Designing a minibinder for a Pleosporales 2EXR domain protein

The target is a 2EXR domain-containing protein from Pleosporales fungi, possibly just one domain of it.

Target sequence: MTVEPRTVNAELTHQTPTDREYYLISSTLVPAVLQACREAQNHGLYQKAFSELAVHGHGAQYVWVDFATDTIDIGESMFDSFKPVASSIQHLRFAREMQAEWFYHTEVEDVKYFVNAKEIWVVPLDGLFSCVGATEEHYWPCGDESVFFIDPDNRERVFRGPDGEDEIDTMYGPKEGMSR

Starting binder, 68 residues: MTEEEKKKELIEKFNYLKKLVKDDKDKITKEDIHYFFKEAFKEFPNEFIDFMKEEYEKIIELFDEKNK

Co-folded model of the target and the binder:
Amino acid sequence: MTVEPRTVNAELTHQTPTDREYYLISSTLVPAVLQACREAQNHGLYQKAFSELAVHGHGAQYVWVDFATDTIDIGESMFDSFKPVASSIQHLRFAREMQAEWFYHTEVEDVKYFVNAKEIWVVPLDGLFSCVGATEEHYWPCGDESVFFIDPDNRERVFRGPDGEDEIDTMYGPKEGMSR
Amino acid sequence: MTEEEKKKELIEKFNYLKKLVKDDKDKITKEDIHYFFKEAFKEFPNEFIDFMKEEYEKIIELFDEKNK
């Protein structure tokens, strides 16, 4: 039995802005094959992951994942919070304002924790042009050619690596500065 | 506000955060520290970025030390 690649959401959140207890949530449904087929469960095609991040009694206690095929979408969750499980993630997706000063100068350095990432998918919340220069400016453990930029306004449109950045740059031009 | 006044305000905020990490570590999380700096990077001028980054690194190192 072969597992279909999918994007799995795994985020850390809190109940309210003043609630300082962060816990695991996932908006991704349990794969239907696991619900309908004992054989898939018995073969171990999916594993229960991220229990290290769980808080008893709050949110999800684990997420069903096939690390070899699934892209793990942590959204805007902090990279450092995923440090205990970062080495298990082979296909990472996150969303950021790429030109926000905190991300650009400091937070992006935490991407280094994903030492086994084969692909990194970026959703630039401040617009696609904000990605120009990203592979040159920052360290990407998967290598520059395996970084993908997803158009936040058309999630089917994807640009790959430095050549993808050049294409973005051509489309939007240097007159449109990217700043927050 | 003058550059000197902005720097003094920033130093006061960092000293308060360091005190929390040293004295009240059970009341502060890494997420609180990240949020603090995310907001500081929005509030303070670009010439303070290197200073804020250095302080972030020191505070995270202090936090990690206190949790060992």

The target's site combines helical residues D80, S81, E101, W102, H105, T106, E109 and D110 with loop residues R20, Y22 and M78. All structures and effects of substitutions here are computed, not measured. Each trial alters the baseline, the best binder so far.

1. What do F37E in the binder's helix 2 and I49L in helix 3 do? Result: Computed binding goes down sharply. In the baseline, F37 lies against target W102, and I49 against target E101 and H105. The variant cannot be placed reliably. Putting an acid beside tryptophan at an acidic site may be costly, though I49L could also contribute.

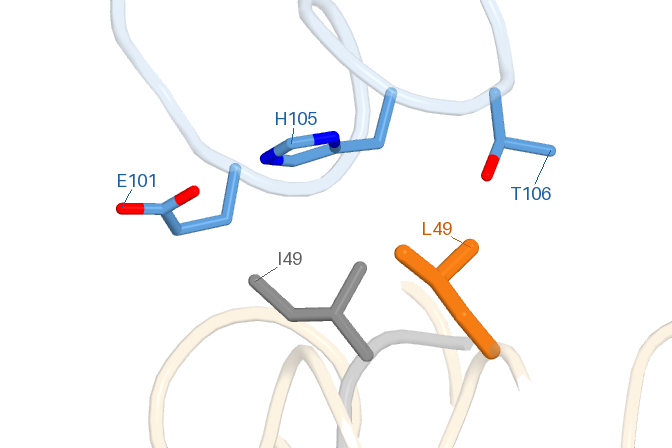
I49L overlaid on the baseline pose near target E101, H105 and T106, with the old side chain gray, the new one orange and target residues blue. Only one of the repeated predictions is pictured each time, with dashes for its possible hydrogen bonds; a bond that most other predictions lack is treated as absent in the text.

2. How does the binder fare with H34N and F41L in helix 2? Result: It is predicted to bind far more weakly. H34 rests on target M78 and W102, and F41 on target E101 and W102. Both rings give way to smaller side chains, probably leaving the tryptophan less covered, and no dependable pose emerges.

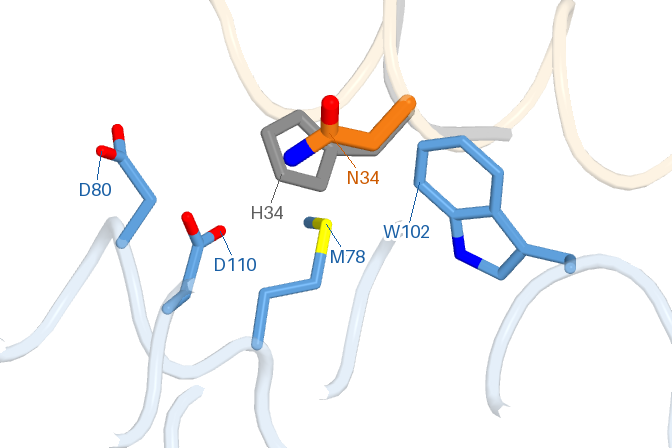
H34N overlaid on the baseline pose near target M78, D80 and W102.

3. What happens with F41M and I49S? Result: Predicted affinity decreases steeply, and the binder's placement becomes uncertain. Methionine lacks the flat face F41 offers target W102, while serine is much smaller and more polar than I49, which meets target H105. Either change could loosen the packing.

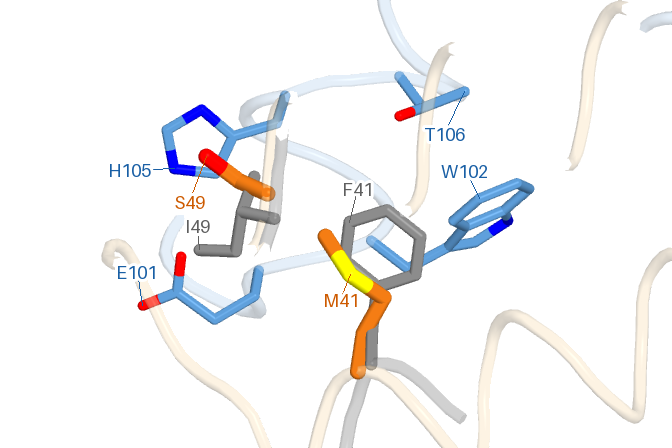
F41M and I49S with target E101, W102, H105 and T106.

4. What comes of K38V with F41W? Result: Computed binding drops a long way, leaving no trustworthy pose. Both original residues touch target W102. Valine lacks lysine's reach and charge, and tryptophan may be too bulky at 41, but their effects cannot be separated.

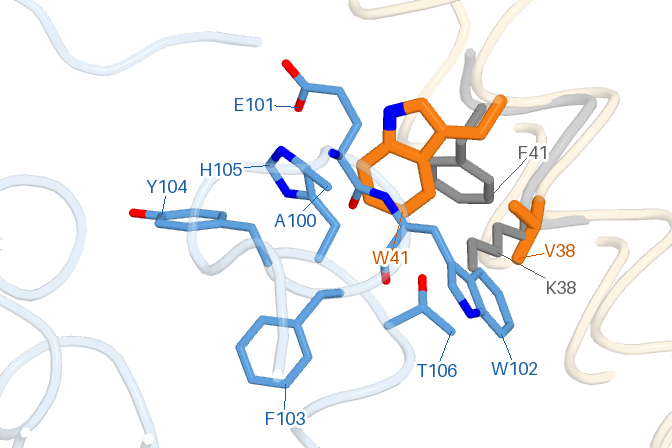
F41W and K38V overlaid on the baseline pose near target E101, W102 and T106.

5. How do D32V in helix 2 and E57D in helix 3 play out? Result: The variant is predicted to bind much more weakly, with no clear position on the target. Binder D32 forms a salt bridge with target R20, which valine cannot do. E57D keeps a negative charge at a position near target E109. The lost charge pair is the likelier cause.

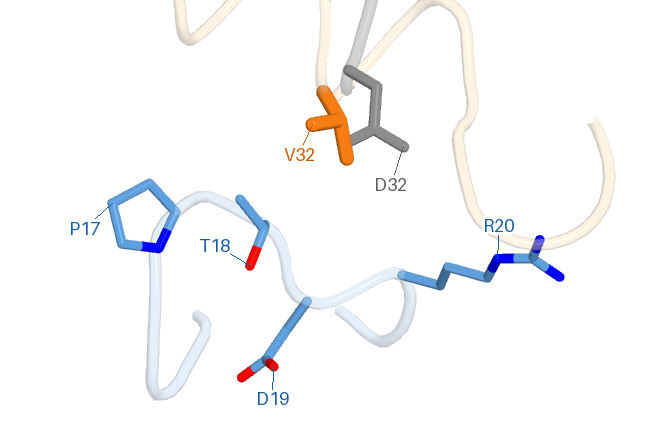
D32V with target T18, D19 and R20.

6. What is the effect of H34A with K53Y? Result: Predicted affinity decreases greatly, and the pose is unresolved. Alanine removes the ring that meets target M78 and W102. Tyrosine replaces a helix 3 lysine that forms a salt bridge with target E109 and a hydrogen bond to target H105's backbone. Either loss might matter.

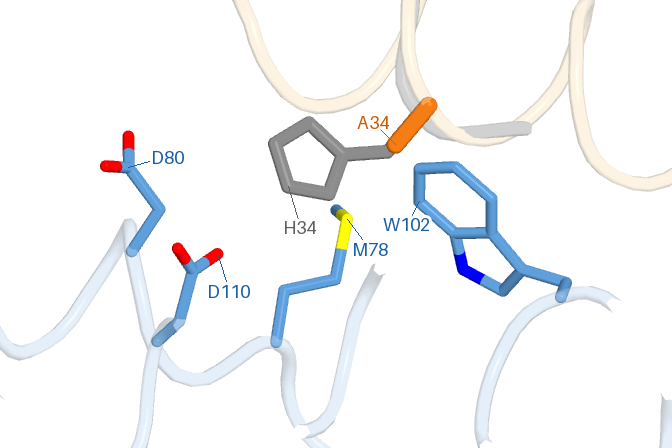
H34A overlaid on the baseline pose near target M78, D80 and W102.

7. And K53Y by itself? Result: Computed binding goes down heavily. Even with H34 intact, the binder finds no reliable pose. Lysine's flexible, positive tip appears to suit target E109 and the H105 backbone in a way that a rigid, neutral ring does not.

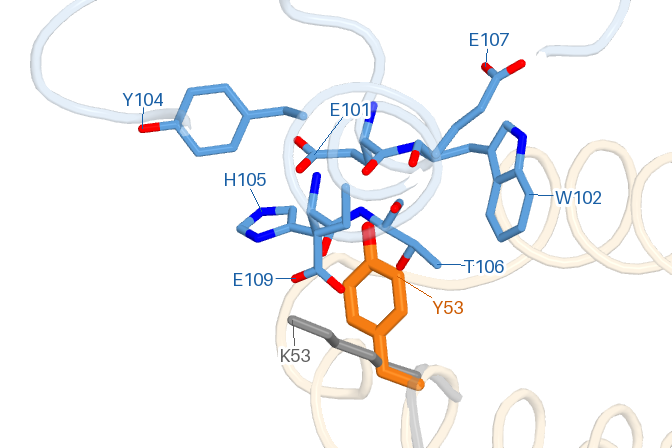
K53Y overlaid on the baseline pose near target H105, T106 and E109.

8. What follows from I49L and Y56N in helix 3? Result: Far weaker binding is predicted, without a settled pose. Y56 lies against target W102 and T106, and asparagine offers much less surface. Leucine also reshapes the side chain facing target E101 and H105, so blame cannot be assigned.

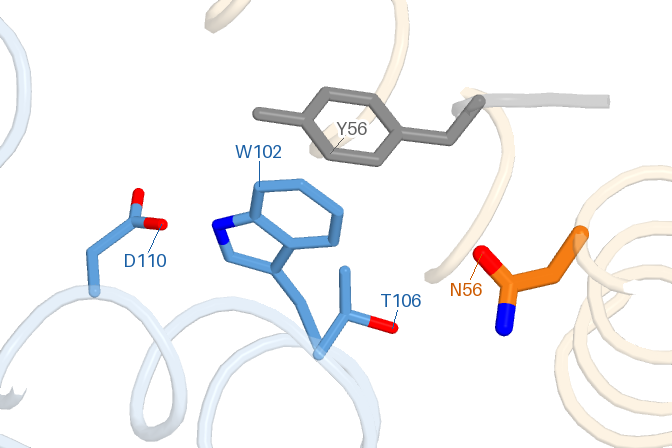
Y56N overlaid on the baseline pose near target W102, T106 and D110.

9. What does N46K in helix 3 do? Result: Predicted affinity increases, and this variant becomes the baseline. Asparagine only grazes target E101, whereas the longer, positive lysine lies against it and forms a salt bridge. That pairing seems to outweigh a lost hydrogen bond between binder K27's backbone and target R20.

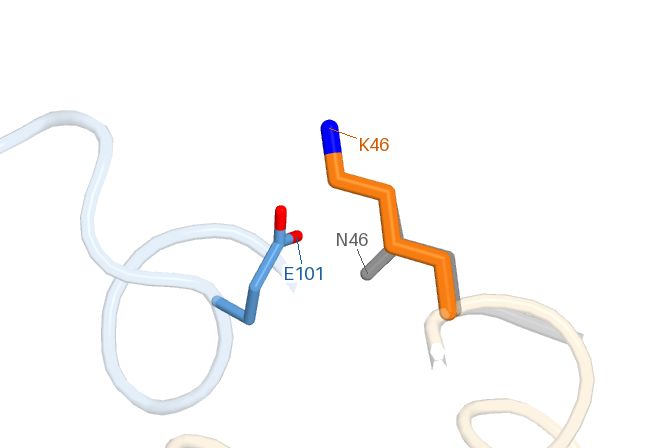
N46K with target E101.

10. How does Y56W fare? Result: Computed binding falls steeply, and the pose becomes doubtful. Tyrosine fits against target W102 and T106. Tryptophan is also aromatic, but bulkier and without the hydroxyl, so this position seems to need a particular shape rather than simply more surface.

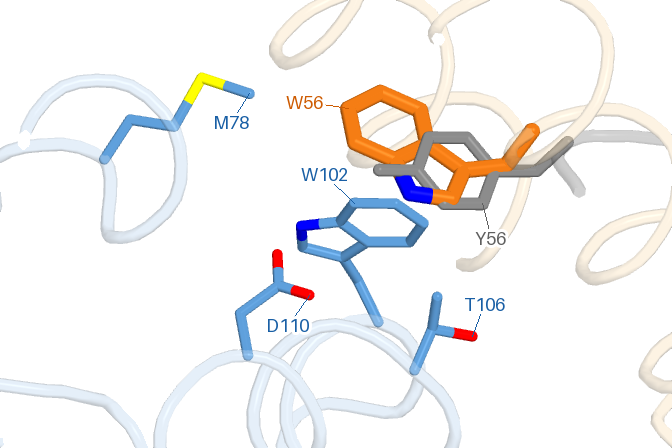
Y56W with target M78, W102, T106 and D110.

11. What about H34L with I49M? Result: The binder is predicted to bind much more weakly and cannot be placed with confidence. Leucine removes the flat ring beside target M78 and W102, and methionine replaces a branched side chain beside target E101 and H105. Hydrophobic character alone is apparently insufficient at one position or both.

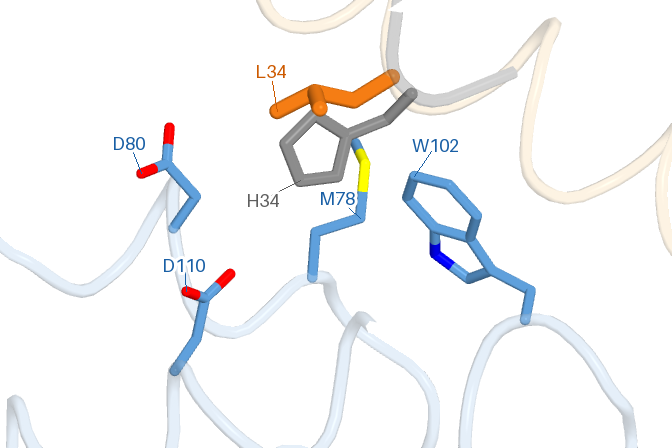
H34L with target M78, D80 and W102.

12. What happens with H34F and F41Y? Result: Computed binding goes up strongly, and both substitutions enter the baseline. F34 keeps histidine's contacts with target M78 and W102 and also reaches D80. Y41 still rests on target E101 and W102, and now touches and hydrogen-bonds to T106. Keeping both rings while extending their contacts plausibly explains the gain, though neither substitution is tested alone.

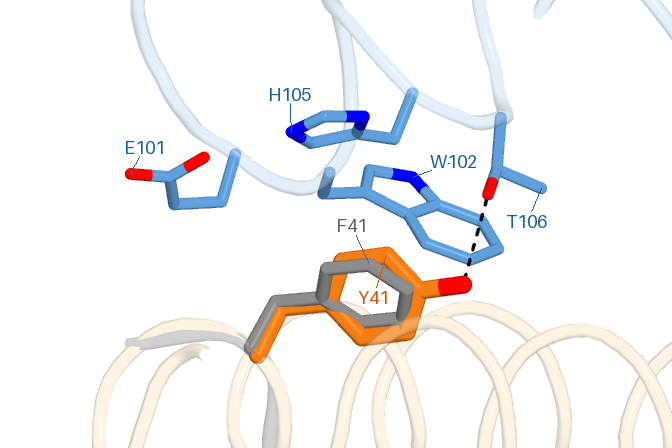
F41Y with target E101, W102, H105 and T106.

13. How does this baseline respond to F34A with K53Y? Result: Predicted affinity decreases sharply, with no credible pose. Alanine strips away the ring against target M78, D80 and W102, and tyrosine cannot form a salt bridge with target E109. Since K53Y alone is very damaging in trial 7, the cost of F34A remains unknown.

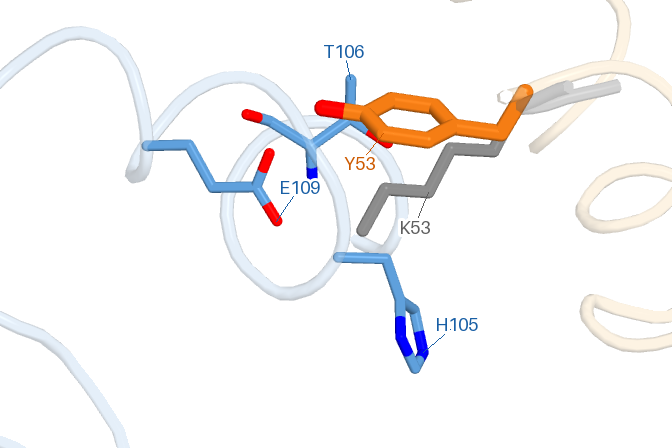
K53Y overlaid on the baseline pose near target H105, T106 and E109.

14. What do E3I and F14I in helix 1 do? Result: The variant is predicted to bind more tightly, so both are carried forward. Neither position touches the target consistently, before or after, and binder E31 loses its hydrogen bond to target S81. The contacts do not explain the gain.

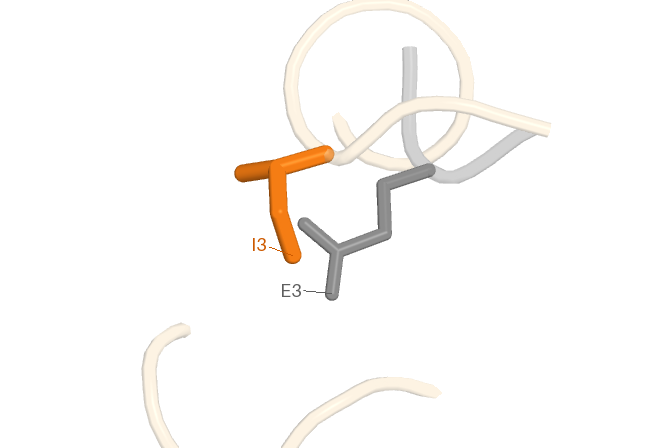
E3I, with no target residue close enough to draw.

15. What comes of D32Y with Y41V? Result: Computed binding goes down substantially. Y32 lies against target T18 and R20 but gives up the salt bridge with R20. V41 still touches target E101 and W102 but loses T106 and its hydrogen bond. Binder F34 also trades contact with target D80 for E107. The new packing seems a poor replacement for the lost polar interactions.

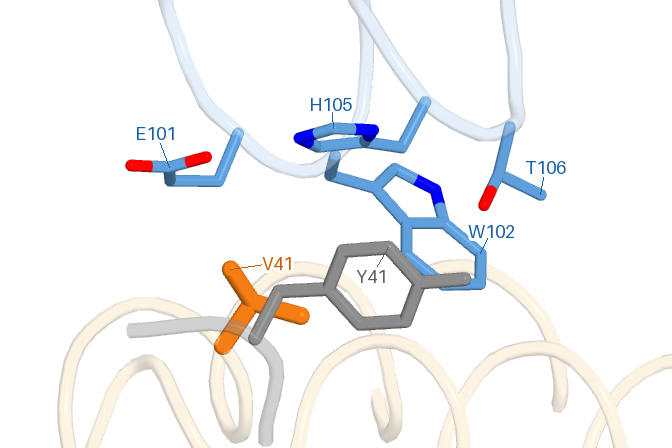
Y41V with target E101, W102, H105 and T106.

16. What is the effect of E57K? Result: Predicted affinity is essentially unchanged, and the baseline keeps E57. Lysine turns a like-charge encounter with target E109 into a salt bridge. The contacts do not explain the lack of benefit, though binder K53 already pairs with E109.

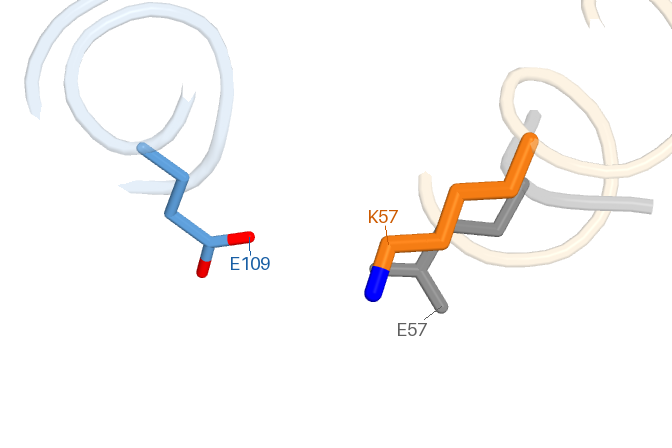
E57K with target E109.

The best design overall comes from trial 14 and carries E3I, F14I, H34F, F41Y and N46K. It has a confidently modelled interface and is predicted to bind far more tightly than the starting binder.

Final sequence: MTIEEKKKELIEKINYLKKLVKDDKDKITKEDIFYFFKEAYKEFPKEFIDFMKEEYEKIIELFDEKNK

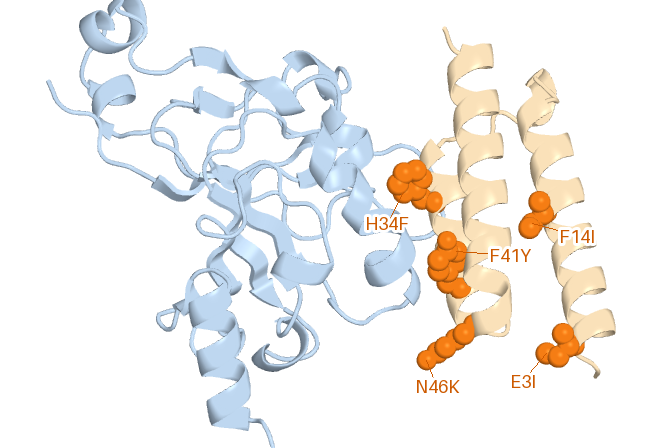
The final complex, with the target pale blue, the binder pale orange and side chains that differ from the start as orange spheres.

The predictions favor a binder that surrounds target W102 with F34, F37, Y41, Y56 and the long side chain of K38, with Y41 also hydrogen-bonding to target T106 and I49 resting on target E101 and H105. Around this patch they favor complementary charges: binder K46 with target E101, K53 with E109, and D32 with R20. Binder K30 also pairs with target D80, though that position is untested.

The clearest substitutions to avoid are K53Y and Y56W, each of which greatly lowers predicted affinity alone. Paired trials also argue, less firmly, against removing the rings at 34, 37, 41 or 56, placing tryptophan at 41, replacing K38 or I49, or losing the acid at 32. An extra salt bridge from position 57 brings no clear predicted advantage.